Side-chain replacements in a nanobody against an S1 domain of bS1

The target is an S1 motif domain of the small ribosomal subunit protein bS1 from Rhizobium meliloti.

Target sequence: NAVVSAEVIGVNDGGIEVRLVNHEDVTAFIRRADLSRDRDEQRPERFSVGQTVDARVTNFSKKDRKIQLSIK

The binder is a nanobody, which starts as: QVQLQESGGGLVQPGGSLRLSCSASGSISSMLSVGWYRQALGKQRELVANIILEVYIEYIDSVKGRFTISRDNAKNMVYLQMNSLKPEDTAVYFCNADKVTRTVGLEWYDYWGQGTQVTVSS

Predicted starting complex, target first:
Amino acid sequence: NAVVSAEVIGVNDGGIEVRLVNHEDVTAFIRRADLSRDRDEQRPERFSVGQTVDARVTNFSKKDRKIQLSIK
Amino acid sequence: QVQLQESGGGLVQPGGSLRLSCSASGSISSMLSVGWYRQALGKQRELVANIILEVYIEYIDSVKGRFTISRDNAKNMVYLQMNSLKPEDTAVYFCNADKVTRTVGLEWYDYWGQGTQVTVSS
Repeated sequence: NAVVSAEVIGVNDGGIEVRLVNHEDVTAFIRRADLSRDRDEQRPERFSVGQTVDARVTNFSKKDRKIQLSIK
Repeated sequence: QVQLQESGGGLVQPGGSLRLSCSASGSISSMLSVGWYRQALGKQRELVANIILEVYIEYIDSVKGRFTISRDNAKNMVYLQMNSLKPEDTAVYFCNADKVTRTVGLEWYDYWGQGTQVTVSS
């Protein structure tokens, strides 16, 4: 229900960095653990820069200016 | 710059309902978040309800099930439907919006209305 479309802009060992399609000035980092419910698919390297993913908003911190996303 | 103006406050008996409206002078569809905060006399301003990225809605626990936030992007309006009102809901209610832009660096803008008084008393 709280799903946004995001474009992968970076891939590293800890997860992926994404930019929100409808809010292009907003970026977020999706941790390894949030890349899949299946532990075998929690590998950041299965994503490519330029790929679009659907991710759920799981938390928002106005104080820390951060948005948490999950692909689970 | 975006200007926010609240309306719909007033005096109501416990158990009653009010609907607050917030009119924005610009588009709210580009806002990171839109929401409502309240400040009771002698207390700090606190979150009531917030819509983030049009999809993520949060409420403070004390209003869950009683208050509903909504928005109308075409009219640049944000609403707070307040049902089953209690004396503890008495406060000035403020409309809030945050906007994020990225030109040279990340910029975070915070917009507030002037507030509308809600008073719940028997």

Numbering is sequential along each chain and follows no antibody scheme. The target's site lies mostly on strands, which contribute V4, L20, V26, V57, F60, R65 and I67 among others, while loops add A2, H23, D25 and K62. All structures and binding outcomes here are computer predictions, not measurements. Each candidate is made from the current lead, the best design so far, and compared with it.

In the binder's CDR2, I52 rests against target F60. If we introduce I52D, should we expect improvement? No, expect a steep decline in binding. The model finds no reliable placement for the binder, probably because a carboxylate is costly to bury against an aromatic ring.

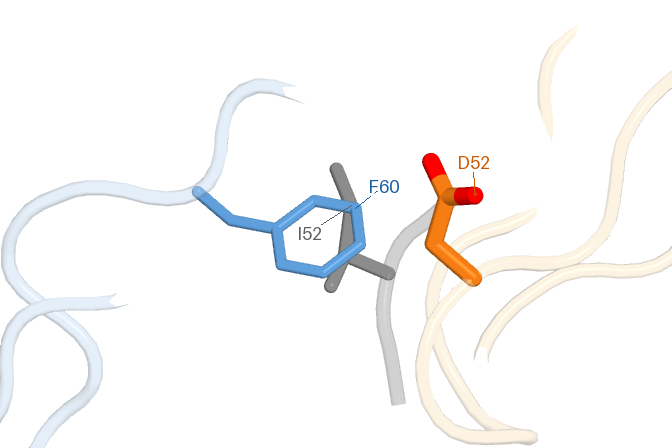
I52D beside target F60, with the old side chain gray, the new one orange and the target residue blue. Throughout, dashed lines are the polar contacts of just the one model drawn; only those that persist from model to model count as bonds in the text.

S30, in CDR1, only grazes target H23. How is binding affected by S30T? Hardly at all, in the prediction, and the current lead stays. Threonine grazes H23 too, so its extra methyl group seems to find little to do.

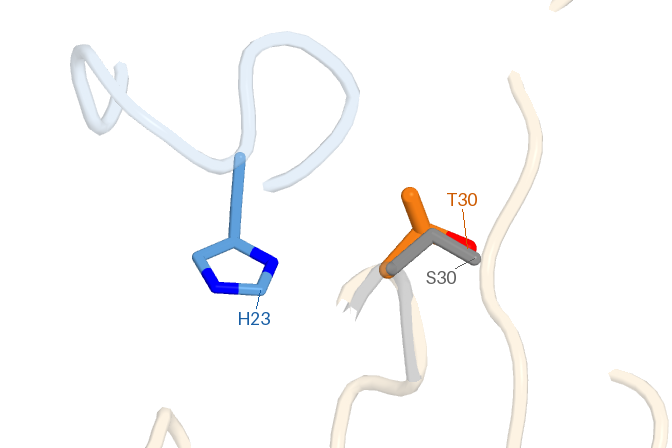
S30T next to target H23.

E58 in CDR2 brushes target F60, and D98 in CDR3 forms a salt bridge with target K62. Is E58Y+D98N worse at binding than the current lead? Yes, it is predicted to be far worse, with no dependable bound arrangement. Removing the charge opposite K62 is a plausible cause, but the bulky tyrosine could also contribute.

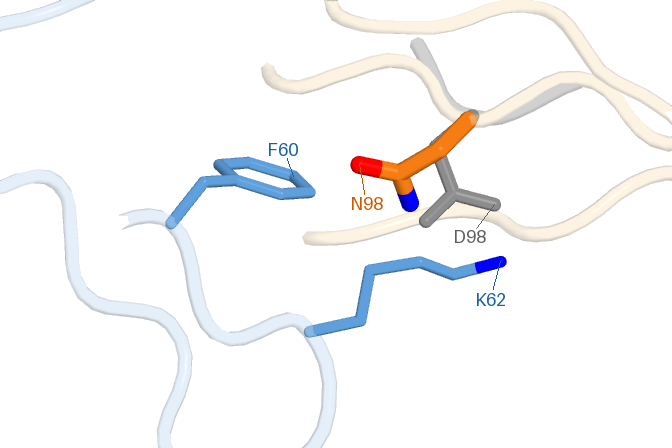
D98N with target F60 and K62.

S30G removes the serine side chain that skims target H23. Should we expect a better binder? No, expect no meaningful change. G30 still skims H23. Elsewhere, binder L32 gains contact with target I67, while binder E54 loses its hydrogen bond to H23 and binder Y56 its contact with target N59. These shifts may roughly cancel.

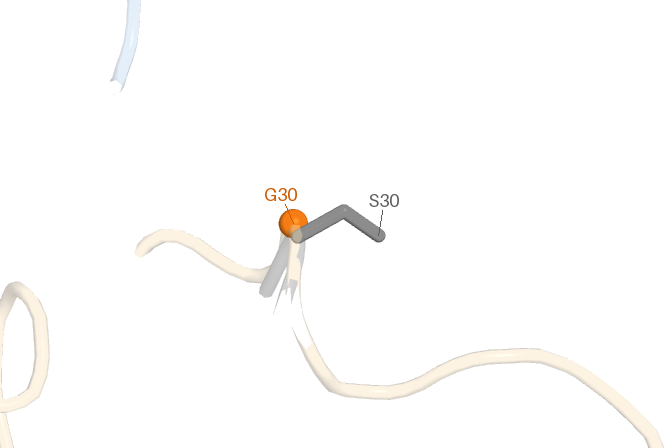
S30G, with no target residue near enough to draw.

In CDR3, T101 lightly touches target D25, and E107 has no lasting contact with the target. How does T101S+E107Q affect predicted binding? Positively, and this candidate becomes the current lead. S101 and Q107 are as peripheral as their predecessors, though binder L32 now meets target I67. The local contacts do not explain the gain, and neither replacement can be credited alone.

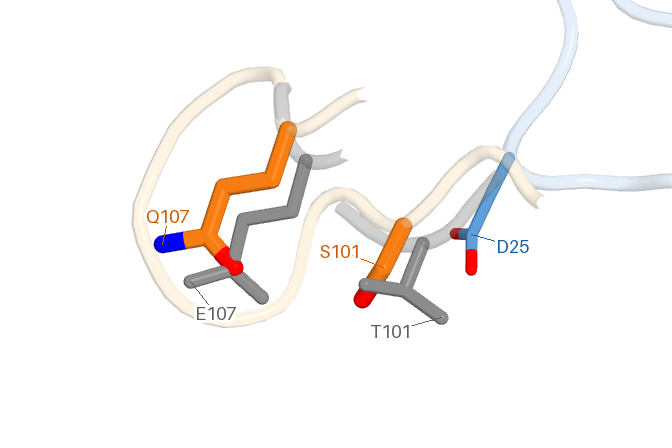
T101S+E107Q with target D25.

Binder N50, in CDR2, makes only glancing contact with target F60. Is the N50F candidate worse than the current lead? Yes, predicted binding is worse. F50 does settle against F60, but binder Y56 loses a hydrogen bond to the backbone of target T58, and binder D110 loses its salt bridge with target K62. Making room for the ring may shift the binder away from these partners.

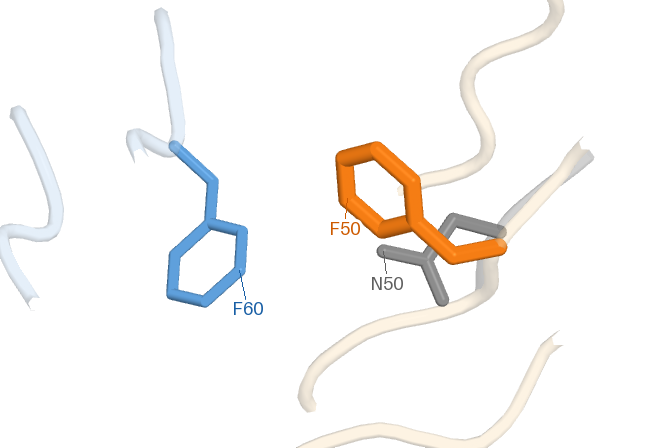
N50F beside target F60.

In CDR3, W108 lies against target F60 and R65, while D110 pairs with target K62. Would W108E+D110Q improve the binder? No, expect a large decline, with no credible docking. One replacement trades a broad aromatic surface for a charge, and the other neutralizes a salt bridge partner. Either or both could be responsible.

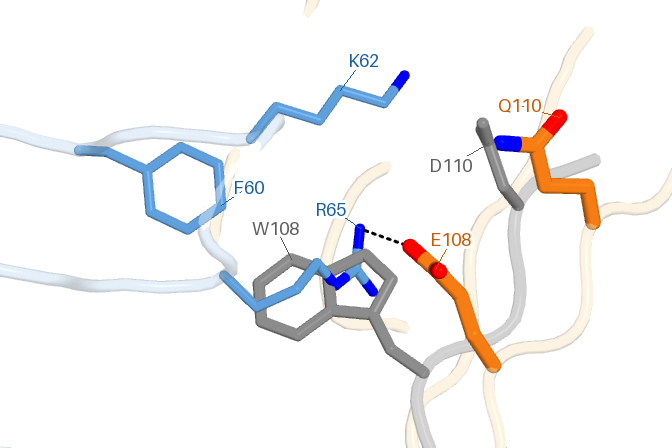
W108E+D110Q with target F60, K62 and R65.

S30K puts a long, positive side chain where the binder's serine just reaches target H23. How is binding affected? It isn't really, by the model's estimate, so serine stays. K30 forms a hydrogen bond to the backbone of target N22, but such a bond at the rim probably gains little over bonding to water.

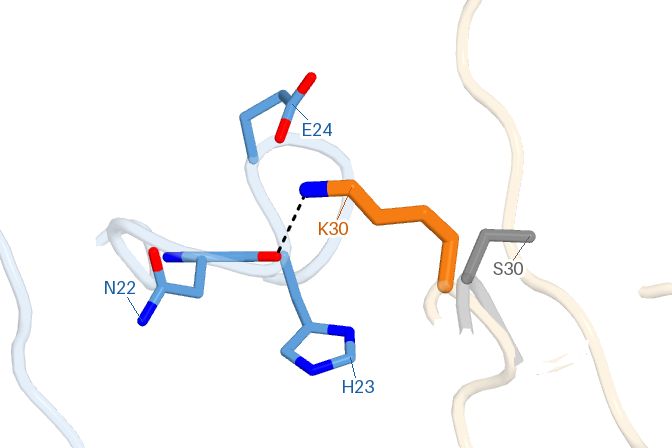
S30K near target N22, H23 and E24.

L32 in CDR1 nestles among target V26, F60 and I67, and E54 in CDR2 hydrogen bonds to target H23. Is L32Y+E54T a poorer binder than the current lead? Yes, far poorer in the prediction, which yields no trustworthy complex. Tyrosine may be too large for the leucine's niche, and threonine may be too short to reach H23.

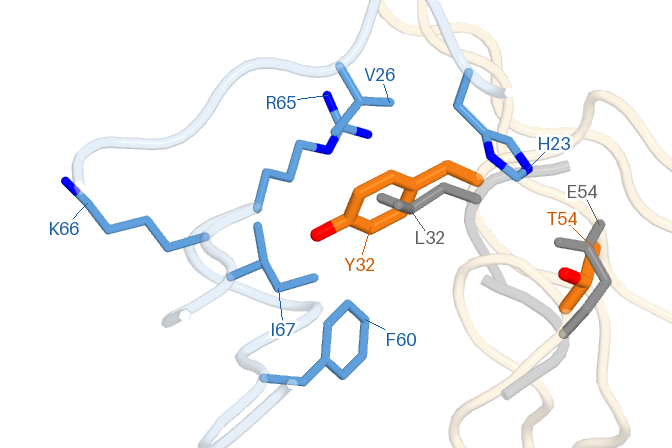
L32Y+E54T among target residues including H23, V26, F60 and I67.

In CDR2, L53 sits among target V4, L20, H23 and I67. Its neighbor Y56 covers target A2, V57, T58 and N59 and hydrogen bonds to the T58 backbone. If we introduce L53Y+Y56V, should binding improve? No, expect it to fall sharply, as the model cannot place the binder with confidence. Crowding at 53 and lost coverage at 56 are both plausible, and this pair cannot separate them.

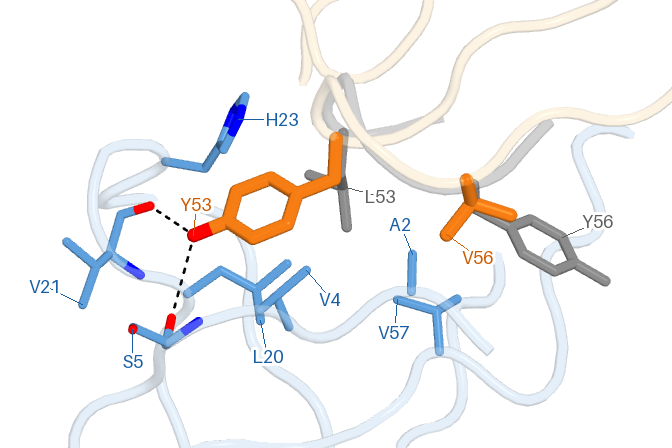
L53Y+Y56V with target residues including A2, V4, L20, H23 and V57.

I52V trims one carbon from the binder isoleucine that leans on target F60. What does it do to binding? The predicted effect is positive, and the candidate becomes the current lead. V52 still leans on F60, so the contacts alone give no explanation. The smaller side chain may fit more comfortably while staying nonpolar, unlike aspartate.

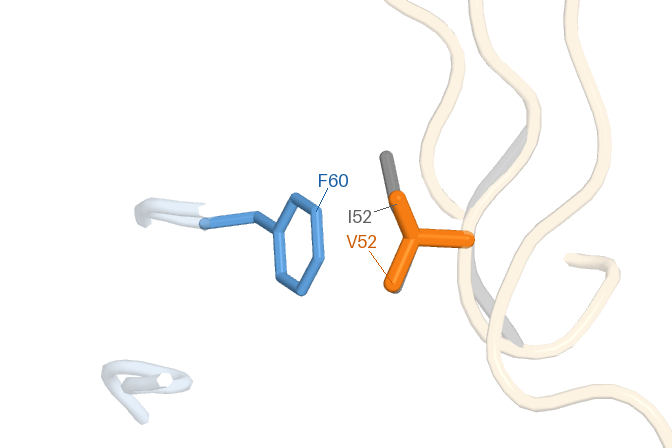
I52V beside target F60.

In the current lead, L32 contacts target V26 and F60, and the adjacent S33 grazes F60. Is L32W+S33R worse? Yes, binding is predicted to be much worse. W32 reaches target H23 and I67 as well as V26 and F60. R33 presses on F60 but brings its positive charge close to target K62, and binder W108 loses contact with F60. Repulsion and crowding probably outweigh the added contact.

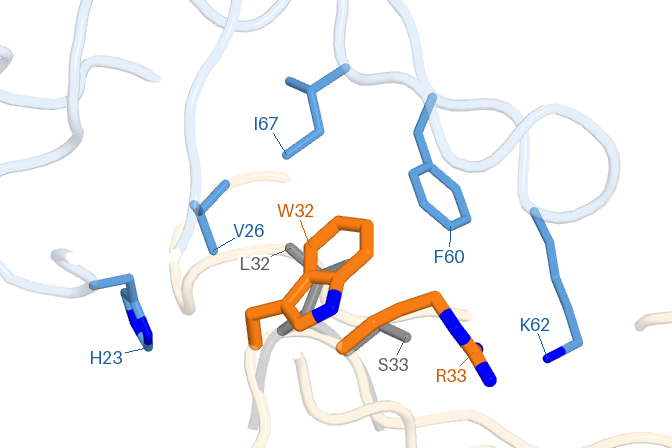
L32W+S33R with target H23, V26, F60, K62 and I67.

Binder S30 brushes target H23, and binder L53 fits among target V4, L20, H23 and I67. Should we expect a gain from S30E+L53M? No, expect a decline. E30 still only brushes H23, while M53 keeps the leucine's partners and adds target V57. Since position 30 tolerates other replacements, the more flexible methionine is the likelier cause, although an effect of the glutamate cannot be excluded.

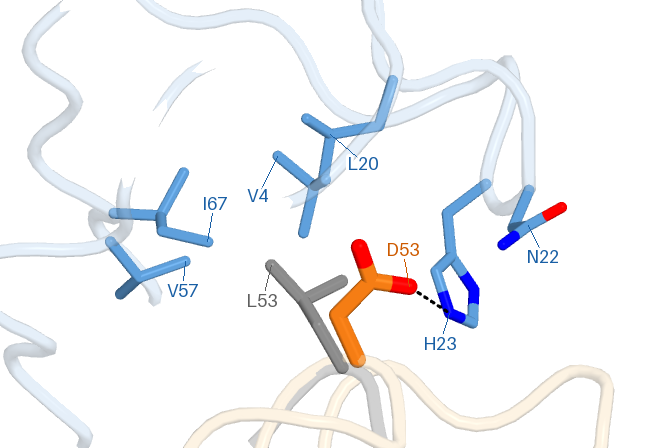
L53D with target V4, L20, N22, H23, V57 and I67.

That close-up belongs with L53D+W108K, which replaces the same leucine together with the tryptophan lying against target F60 and R65. How does this pair affect predicted binding? Very negatively, and no reliable complex emerges. Both replacements put a charge where a nonpolar side chain meets the target, and lysine may also be repelled by R65, though their shares are unknown.

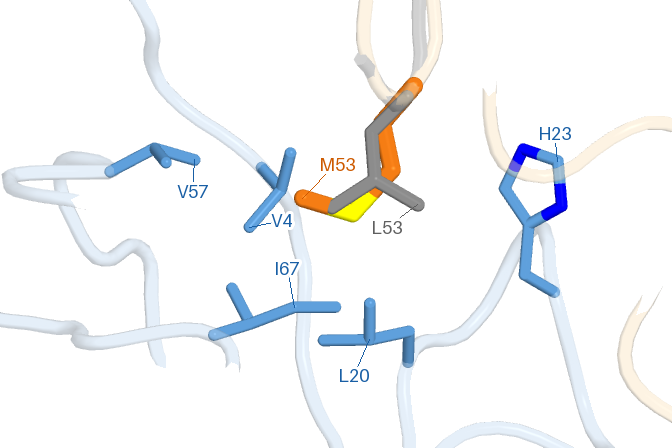
L53M with target V4, L20, H23, V57 and I67.

Binder Y56 now spans target A2, V57, T58, N59 and F60, and binder D110 forms a salt bridge with target K62. Is Y56W+D110Y worse than the current lead? No, their predicted binding is comparable, and the current lead stays. W56 covers the same residues, while Y110 rests against K62 and hydrogen bonds to target R65. These contacts may make up for the lost salt bridge, or the two replacements may offset each other.

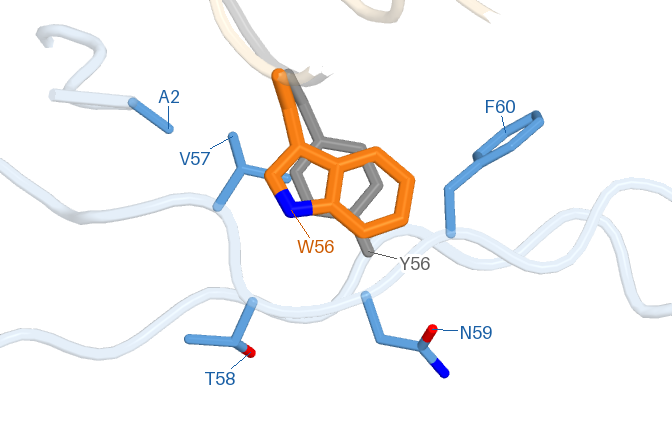
Y56W with target A2, V57, T58, N59 and F60.

In CDR3, D98 pairs with target K62, and S101 skims target D25. Would D98N+S101Y improve binding? No, a decline is expected. N98 touches K62 without a salt bridge, and Y101 makes no stable contact. Binder Y37 switches from packing against K62 to hydrogen bonding with it, binder W108 gains contact with K62, and binder R102 loses a hydrogen bond to target T27. Both candidates carrying D98N fare worse, which suggests that the charge matters, though neither isolates it.

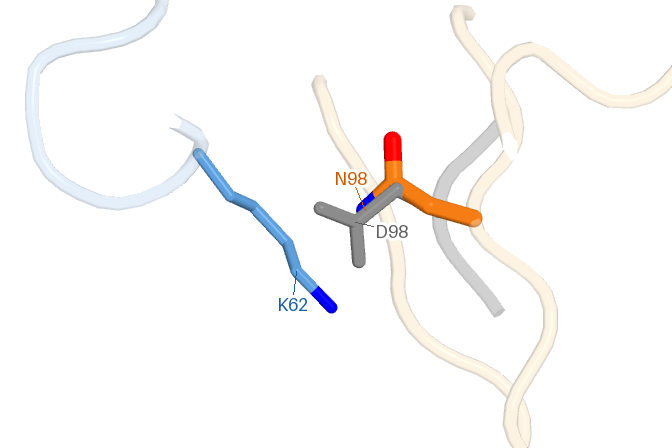
D98N beside target K62.

The best design overall carries I52V+T101S+E107Q. It is predicted to bind far better than the starting design, with moderate confidence in the modelled interface.

Final sequence: QVQLQESGGGLVQPGGSLRLSCSASGSISSMLSVGWYRQALGKQRELVANIVLEVYIEYIDSVKGRFTISRDNAKNMVYLQMNSLKPEDTAVYFCNADKVSRTVGLQWYDYWGQGTQVTVSS

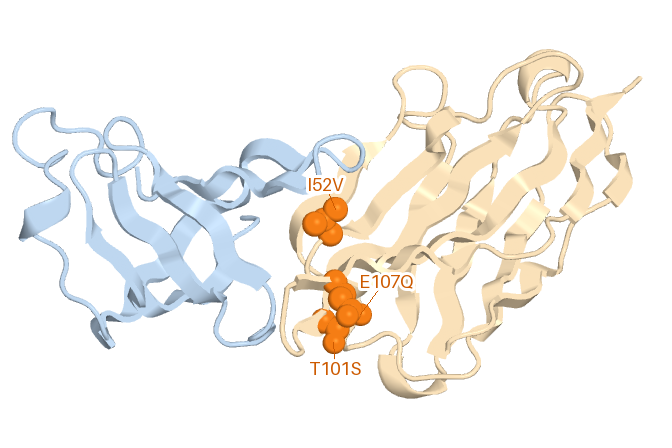
The whole final complex, with the target pale blue, the binder pale orange and the side chains that differ from the start as orange spheres.

Against this target, the predictions favor a closely fitted nonpolar core. That means binder leucine at 32 against target V26 and F60, leucine at 53 among target V4, L20, H23 and I67, and a small valine at 52 against F60. Aromatic side chains extend this core, with W108 against target F60 and R65, and tyrosine, or perhaps tryptophan, at 56 along target V57 to F60.

Around the core, the predictions favor acidic and polar partners for target K62, supplied by binder D98, N96 and D110, of which D110 may be replaceable. Binder E54 bonds to target H23, and binder V100 and R102 hold the region around target D25, while position 30 appears to offer little. The changes to avoid are charges in the core, bulkier residues at 32, 50 or 53, and positive charge near K62, even when the new side chain touches more of the target.